# Nanobody mutations at an interface with protein-ribulosamine 3-kinase

Target, protein-ribulosamine 3-kinase from Sordariomycetidae (possibly a single domain): MSDYCNTYRIEVRLPDGSSQVFFEKEGSGEEGYGCVQSAWMSENATYEFIPEHVPRPVATGTYKSRPDKHFFLAEFVEMIEDDIPREESYMKALAALHSRSMGKSPTGKFGFPVNTRFGNIEQDNTWSESWEEFWTRQMRDFLDKEDAAHNGEPHEELERLRPLFFEKVLPRYLRPLESDGRSVTPCLIHADLWPGNVKYQSDGETVCVYDACAMWAHNEGACGR

Starting binder, a 120-residue nanobody: QVQLQESGGGLVQAGGSLRLSCAASGSTDDFNIMGWYRQAPGKQRELLASITSYDRKKYADSVKDRFTISRDNAKNTVYLQINSLKPEDTAVYYCNSLNFGYDGPPPDYWGQGTQVTVSS

Predicted complex (target, then binder):
């Protein structure tokens, strides 16, 4: 959950007795705009490829009556709150996302048009041609921002191990993916998949995934957060 | 306070076309979603099409190949072009506006409706 955005369920009762229900995310100022833009861009990207699993995005903008307030609006999907989807069900939705988006990065590279947000942490989605370069930069940036968020008092042993991790461990696991004529093709990933962001829809079978902080990545990158 | 006034209804033969208009008056400078609904006698009111302030549109499956929604923000007017009309399209057609930017539930506004009658 981001400190810069709030979410609301907006129900409007129609004359026929039915309801039209919306999901709204809104935030104020520059940080709120970043949060809202991350949501708008991420949900539109995922909706393009798996519309059966993503609430339909409706609009983004800034309210004129409250000009510091930015919003993202989507249709609301009724979900079963107390039932965690079976692994097979949400893995099928993710496989569909990855397979339908494979090779369709708008630049052919890893990244995203905006920096998306993982909670309060802005992700550096600057486009990169190499998966190792992209992932390594993202991880370093994430760790630096986590240190800053905890007042810069990291555990001494972890700081001593950080150079080993980046200099030895990461190249050992990432470099072979793009060596000896091998390549990694970007696909779109959700990047924030955990039990709070996946639920069954009211049919009890179709999963809904939401609150993505999307990026074009290696499909196994979906499991690294 | 927003007021909506529909126009453009009337009697038309099957296969014909009409252009419905919905003029909005009063203060609404903020984001809204305007929609066209219809209600036949004895039936529930049904959504046909909607359009946001940013021109994003949605259609009911039953009409998406025959109806076109559009808006002119300079005139605060929303249009519904209804083509290839059938007798089952006979109904009172209503315009609605769902207005955002306020605390609490968005206020919704409705026009009085315009009758469309399709003869065979």

The site centres on hydrophobic strand residues of the target, including Val12, Phe22, Val58, Ala59, Phe71 and Leu73. Around them lie the target's Tyr63–Arg66 loop and its charged Arg56 and Glu75. All structures and outcomes here come from computational prediction, not from measurement.

Numbering is sequential along each chain rather than following an antibody scheme. Mutations are always in the binder, and each variant is built on and compared with the current lead, initially the starting design.

## The hydrophobic strands and adjoining loop

Leu98Arg, in CDR3, comes out far behind in the prediction. The leucine rests against target Val12 and Phe22, whereas the arginine variant cannot be placed reliably. Burying a charge against these nonpolar side chains is probably costly.

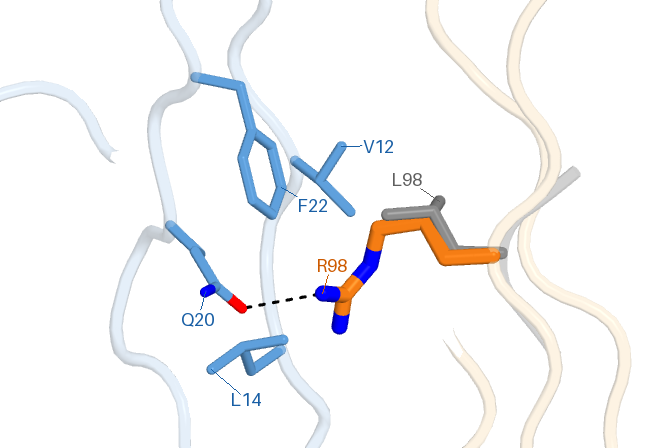
Leu98Arg near target Val12 and Phe22, with the old side chain gray, the new one orange and target residues blue. Only one of the repeated predictions is pictured each time, with dashes for its possible hydrogen bonds; the description keeps to bonds found in a majority of the models.

The pair Asp30Glu (CDR1) and Gly101Ile (CDR3) also lands far behind, without a dependable model of the complex. Asp30 hydrogen-bonds to target Lys64 and Ser65, while the Gly101 backbone bonds to target Ser65 and Arg66. Larger side chains may disturb this close approach, although the two effects cannot be separated.

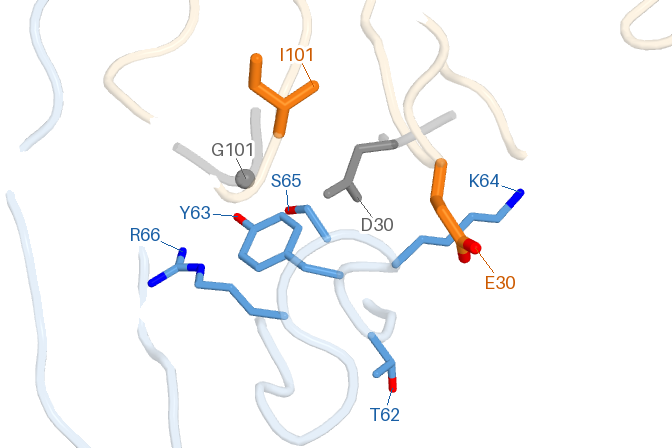
Asp30Glu and Gly101Ile, overlaid on the earlier pose, by target residues Thr62–Arg66.

Combining Tyr54Asn (CDR2) with Tyr102Leu and Asp108Gly (CDR3) leaves the variant behind in the prediction, its placement uncertain. Tyr54 lies against target Gly61, while Tyr102 and Asp108 only graze target Arg66 and Arg13, respectively. Lost aromatic packing or a more flexible CDR3 could each contribute.

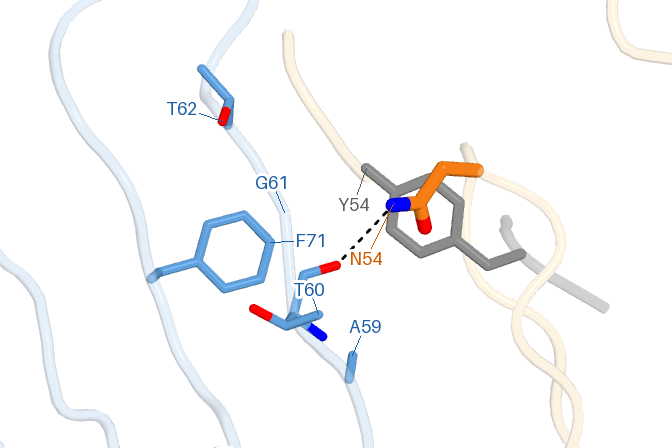
Tyr54Asn near target Ala59, Thr60 and Gly61.

Phe31Ile, in CDR1, comes out far ahead in the prediction and becomes the current lead. The phenylalanine touches target Ala59, Phe71 and Leu73; isoleucine keeps only Ala59, and the binder shifts. Asp29 and Asp30 lose their hydrogen bonds involving target Lys64, and Asp30 leaves target Tyr63, but it gains a salt bridge to Lys64. Ser50 now hydrogen-bonds to target Arg56, and Tyr54 reaches target Trp40. The smaller side chain plausibly lets the whole binder seat better, with Phe100 now covering all three of Phe31's former partners.

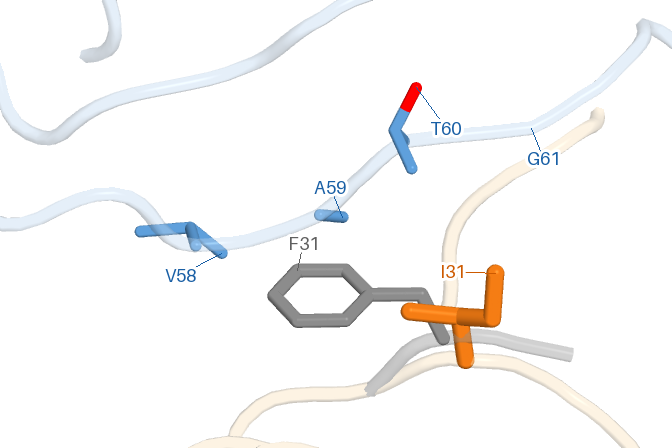
Phe31Ile by target Val58–Gly61, with the old binder overlaid on the new pose.

## Around target Arg56 and Glu75

With Ile33Pro (CDR1) and Ile51Leu (CDR2), the prediction falls far behind and offers no trustworthy pose. Ile33 merely brushes target Phe22, Val58 and Glu75, as Ile51 does target Arg56. Such light contacts explain little, though proline may distort the backbone.

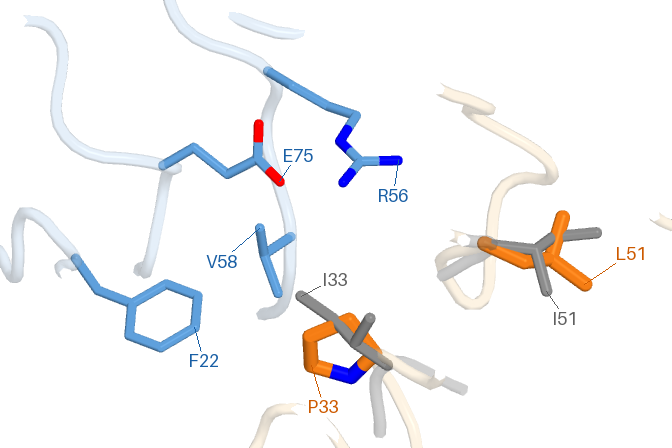
Ile33Pro and Ile51Leu, overlaid on the earlier pose, near target Phe22, Arg56, Val58 and Glu75.

Lys58Asn, in CDR2, comes out far behind on its own, with no reliable docked structure. The lysine lies along target Arg56 and forms a salt bridge with target Glu75. Asparagine has neither its reach nor its charge, suggesting that this ion pair helps anchor the binder.

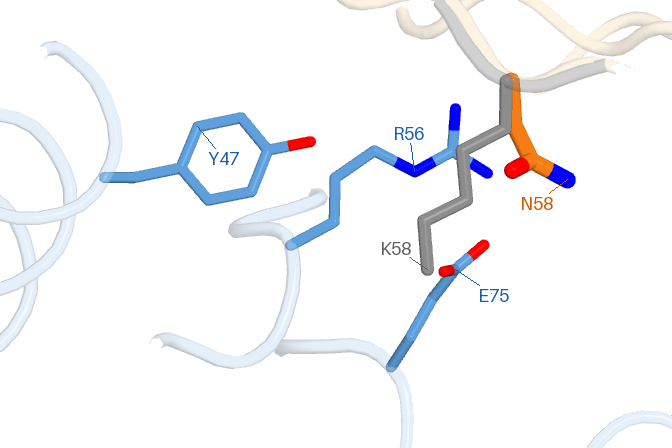
Lys58Asn, overlaid on the earlier pose, near target Tyr47, Arg56 and Glu75.

## CDR3 over the central patch

The CDR3 combination Phe100Trp, Tyr102Trp and Asp103Glu finishes far behind in the prediction. Trp100 retains target Phe22, Val58, Phe71 and Leu73 but loses Ala59, and Leu98 parts from target Val12. Trp102 adds contact with target Ser65. Glu103 keeps the salt bridge to target Arg66 and adds one to Lys69, but approaches the like-charged target Glu26. Repulsion or poorer hydrophobic fit may outweigh the new contacts.

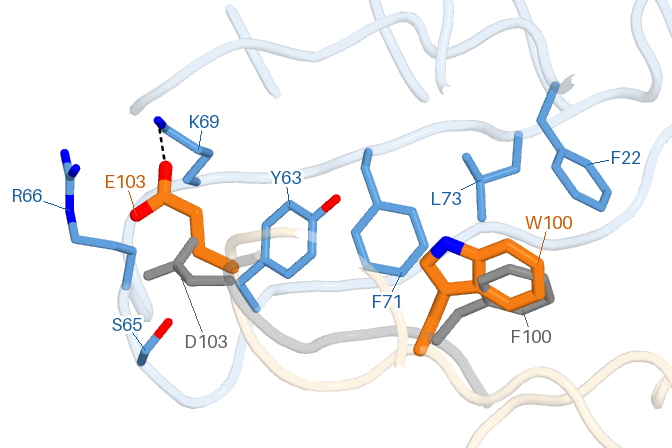
Phe100Trp and Asp103Glu among target Phe22, Arg66, Lys69, Phe71 and Leu73.

Asp30Glu, Phe100Met and Asp108Glu together are likewise far behind, and the binder's position is unresolved. In the current lead, Asp30 pairs with target Lys64, Phe100 spans the central patch, and Asp108 only skims target Leu14 and Pro15. Both acidic mutations preserve charge, so altered reach or loss of the ring may be responsible.

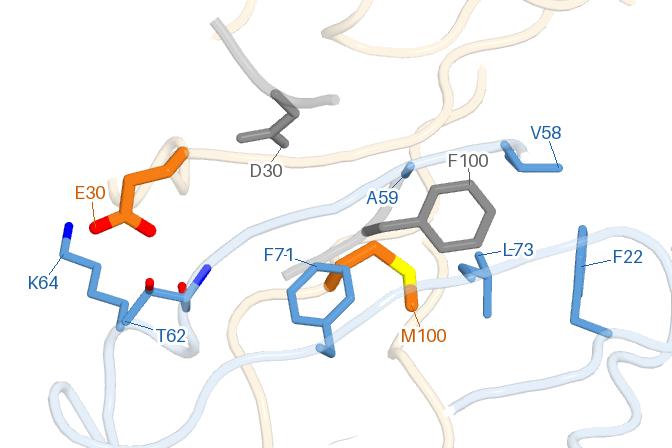
Phe100Met and Asp30Glu near target Phe22, Lys64, Phe71 and Leu73.

## CDR2 beside the target helix

Arg56Ile comes out about level in the prediction and is not carried forward. The binder's arginine hydrogen-bonds to target Asn44 and forms a salt bridge with target Glu48. Isoleucine gives these up but keeps the packing against target Tyr47 and Arg56 and the backbone hydrogen bond to the latter, and it adds target Pro57. Elsewhere, Tyr37 bonds to target Gln20 and Tyr54 meets target Ala59. These gains apparently offset the polar losses.

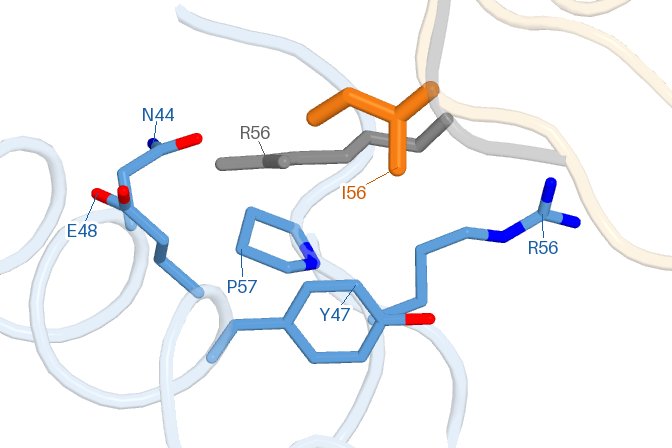
Arg56Ile among target Asn44, Tyr47, Glu48, Arg56 and Pro57.

The prediction puts Tyr54Gln with Arg56Gly behind the current lead. Gln54 still touches target Trp40 but loses the tyrosine's packing on target Val58 and its hydrogen bond to the target Thr60 backbone. Gly56 keeps only a faint contact with target Arg56. Both positions shed packing, so either could account for the decline.

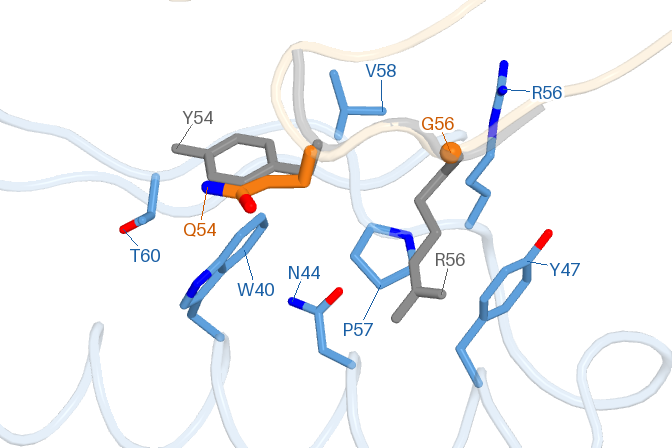
Arg56Gly and Tyr54Gln near target Trp40, Tyr47, Arg56, Val58 and Thr60.

Pairing Arg56Ile with Gly101Ser sends the variant far behind, with no credible pose. Because Arg56Ile alone is neutral, the serine is the likely cause. Gly101 makes a backbone-to-backbone hydrogen bond with target Lys64, which may need a conformation or clearance that even a small side chain prevents.

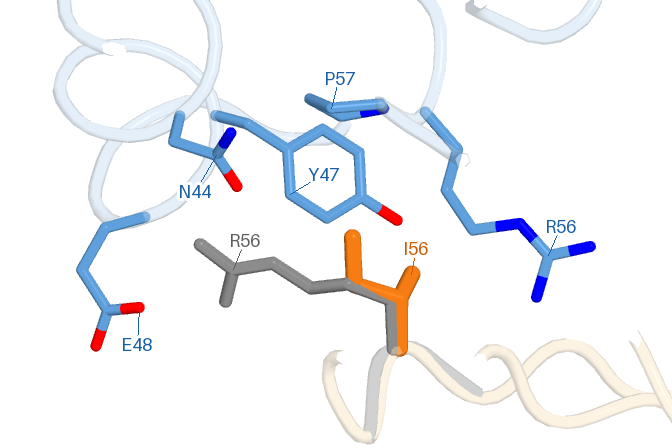
Arg56Ile, overlaid on the earlier pose, near target Asn44, Tyr47, Glu48 and Arg56.

## The rim and the neighbouring strands

Lys57Asp (CDR2) with Asp108Gln comes out ahead in the prediction, and both pass into the current lead. Position 57 remains marginal to target Tyr47 and Arg56, though an acid may suit the nearby positive charge. Gln108 hydrogen-bonds to the backbone of target Arg13, where aspartate scarcely meets the target. That bond is the visible gain, but neither mutation is tested alone.

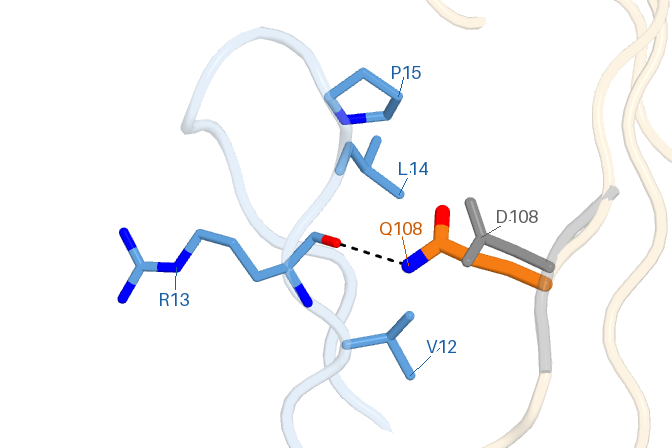
Asp108Gln alongside target Val12, Arg13, Leu14 and Pro15.

Ile33Val plus Gly101Phe trails far behind in the prediction and yields no convincing complex. Ile33 contacts target Val58, which valine might reach less well. The bulky ring at 101 is the stronger suspect, given the apparent intolerance of serine there.

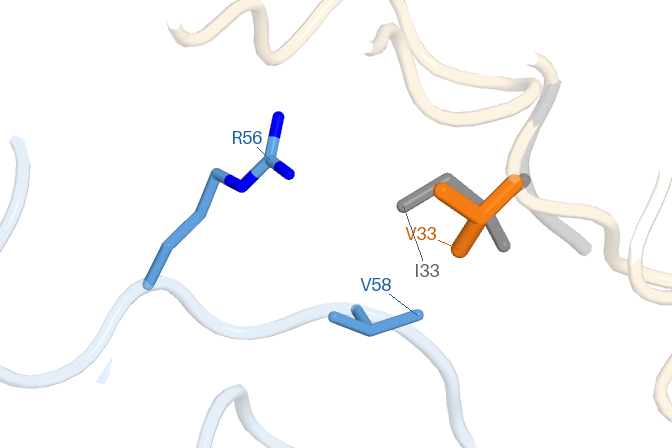
Ile33Val, overlaid on the earlier pose, near target Arg56 and Val58.

Ser50Asp (CDR2), Arg56Ile and Leu98Ile together come out ahead and form the new current lead. Asp50 replaces serine's hydrogen bonds to target Arg56 with a salt bridge, despite lying near target Glu75. Ile56 again drops the bonds to target Asn44 while preserving the packing. Ile98 touches target Val12 as well as Phe22, whereas leucine in the preceding lead reaches only Phe22. Lys58 adds packing against target Glu75, and Ile33 leaves target Val58. Better charge pairing and hydrophobic fit may both contribute.

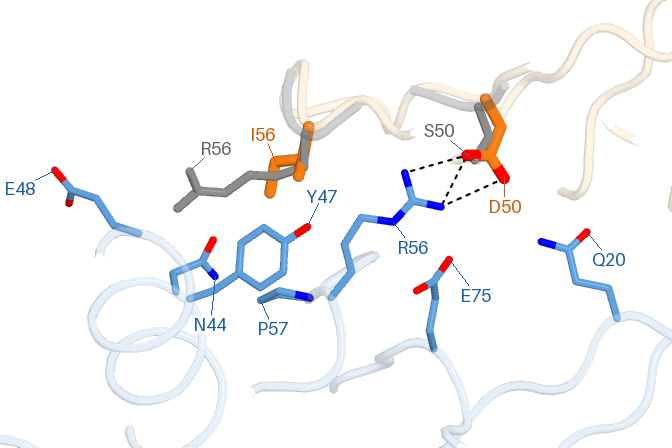
Arg56Ile and Ser50Asp near target Tyr47, Arg56 and Glu75.

Phe100Met with Gly101Trp comes out far behind in the prediction. Methionine holds target Phe22 and Leu73 but loses Val58, Ala59 and Phe71. Trp101 leans against target Lys64 without glycine's backbone hydrogen bond. Packing of Tyr37 on target Leu14 and of Lys58 on target Glu75 also disappears. Both mutations remove interactions, so neither can be singled out.

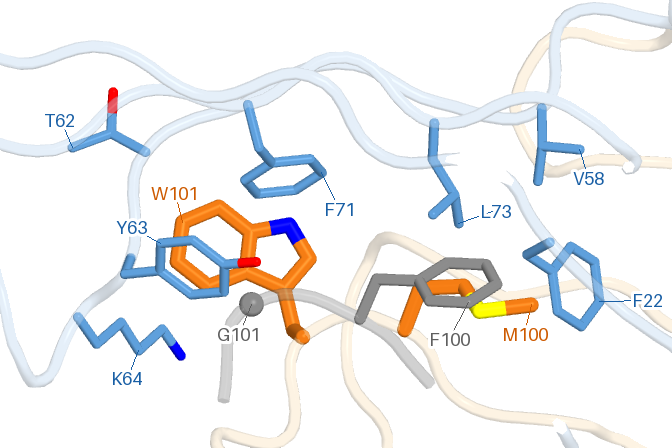
Phe100Met and Gly101Trp near target Phe22, Val58, Lys64, Phe71 and Leu73.

## The complete interface

The best design carries Phe31Ile, Ser50Asp, Arg56Ile, Lys57Asp, Leu98Ile and Asp108Gln. It comes out far ahead of the start in the prediction, with a confidently modelled interface.

Final sequence: QVQLQESGGGLVQAGGSLRLSCAASGSTDDINIMGWYRQAPGKQRELLADITSYDIDKYADSVKDRFTISRDNAKNTVYLQINSLKPEDTAVYYCNSINFGYDGPPPQYWGQGTQVTVSS

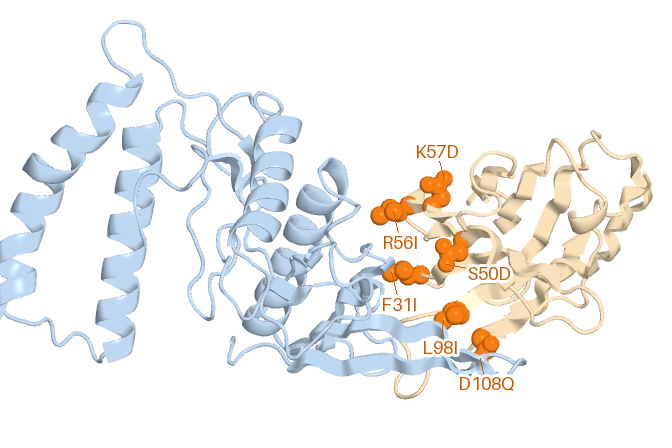
The whole final complex, with the target pale blue, the binder pale orange and side chains that differ from the start as orange spheres.

The predictions favor a closely fitted hydrophobic centre: binder Phe100 across the target strands, an aliphatic residue at 98 against target Val12 and Phe22, and isoleucine rather than phenylalanine at 31. Binder Tyr54 packs against target Trp40, and either arginine or isoleucine at 56 covers target Tyr47.

Around this centre, they favor complementary charges, with binder Lys58 facing target Glu75, Asp50 facing target Arg56 and Asp30 facing target Lys64. Binder Gly101 and Gln108 supply hydrogen bonds to the target backbone.

The clearest changes to avoid are arginine at 98 and asparagine at 58. Every variant replacing Gly101, Phe100, Tyr54, Ile33 or Asp30 also falls behind, though always alongside other mutations; among these, the case for keeping Gly101 is strongest.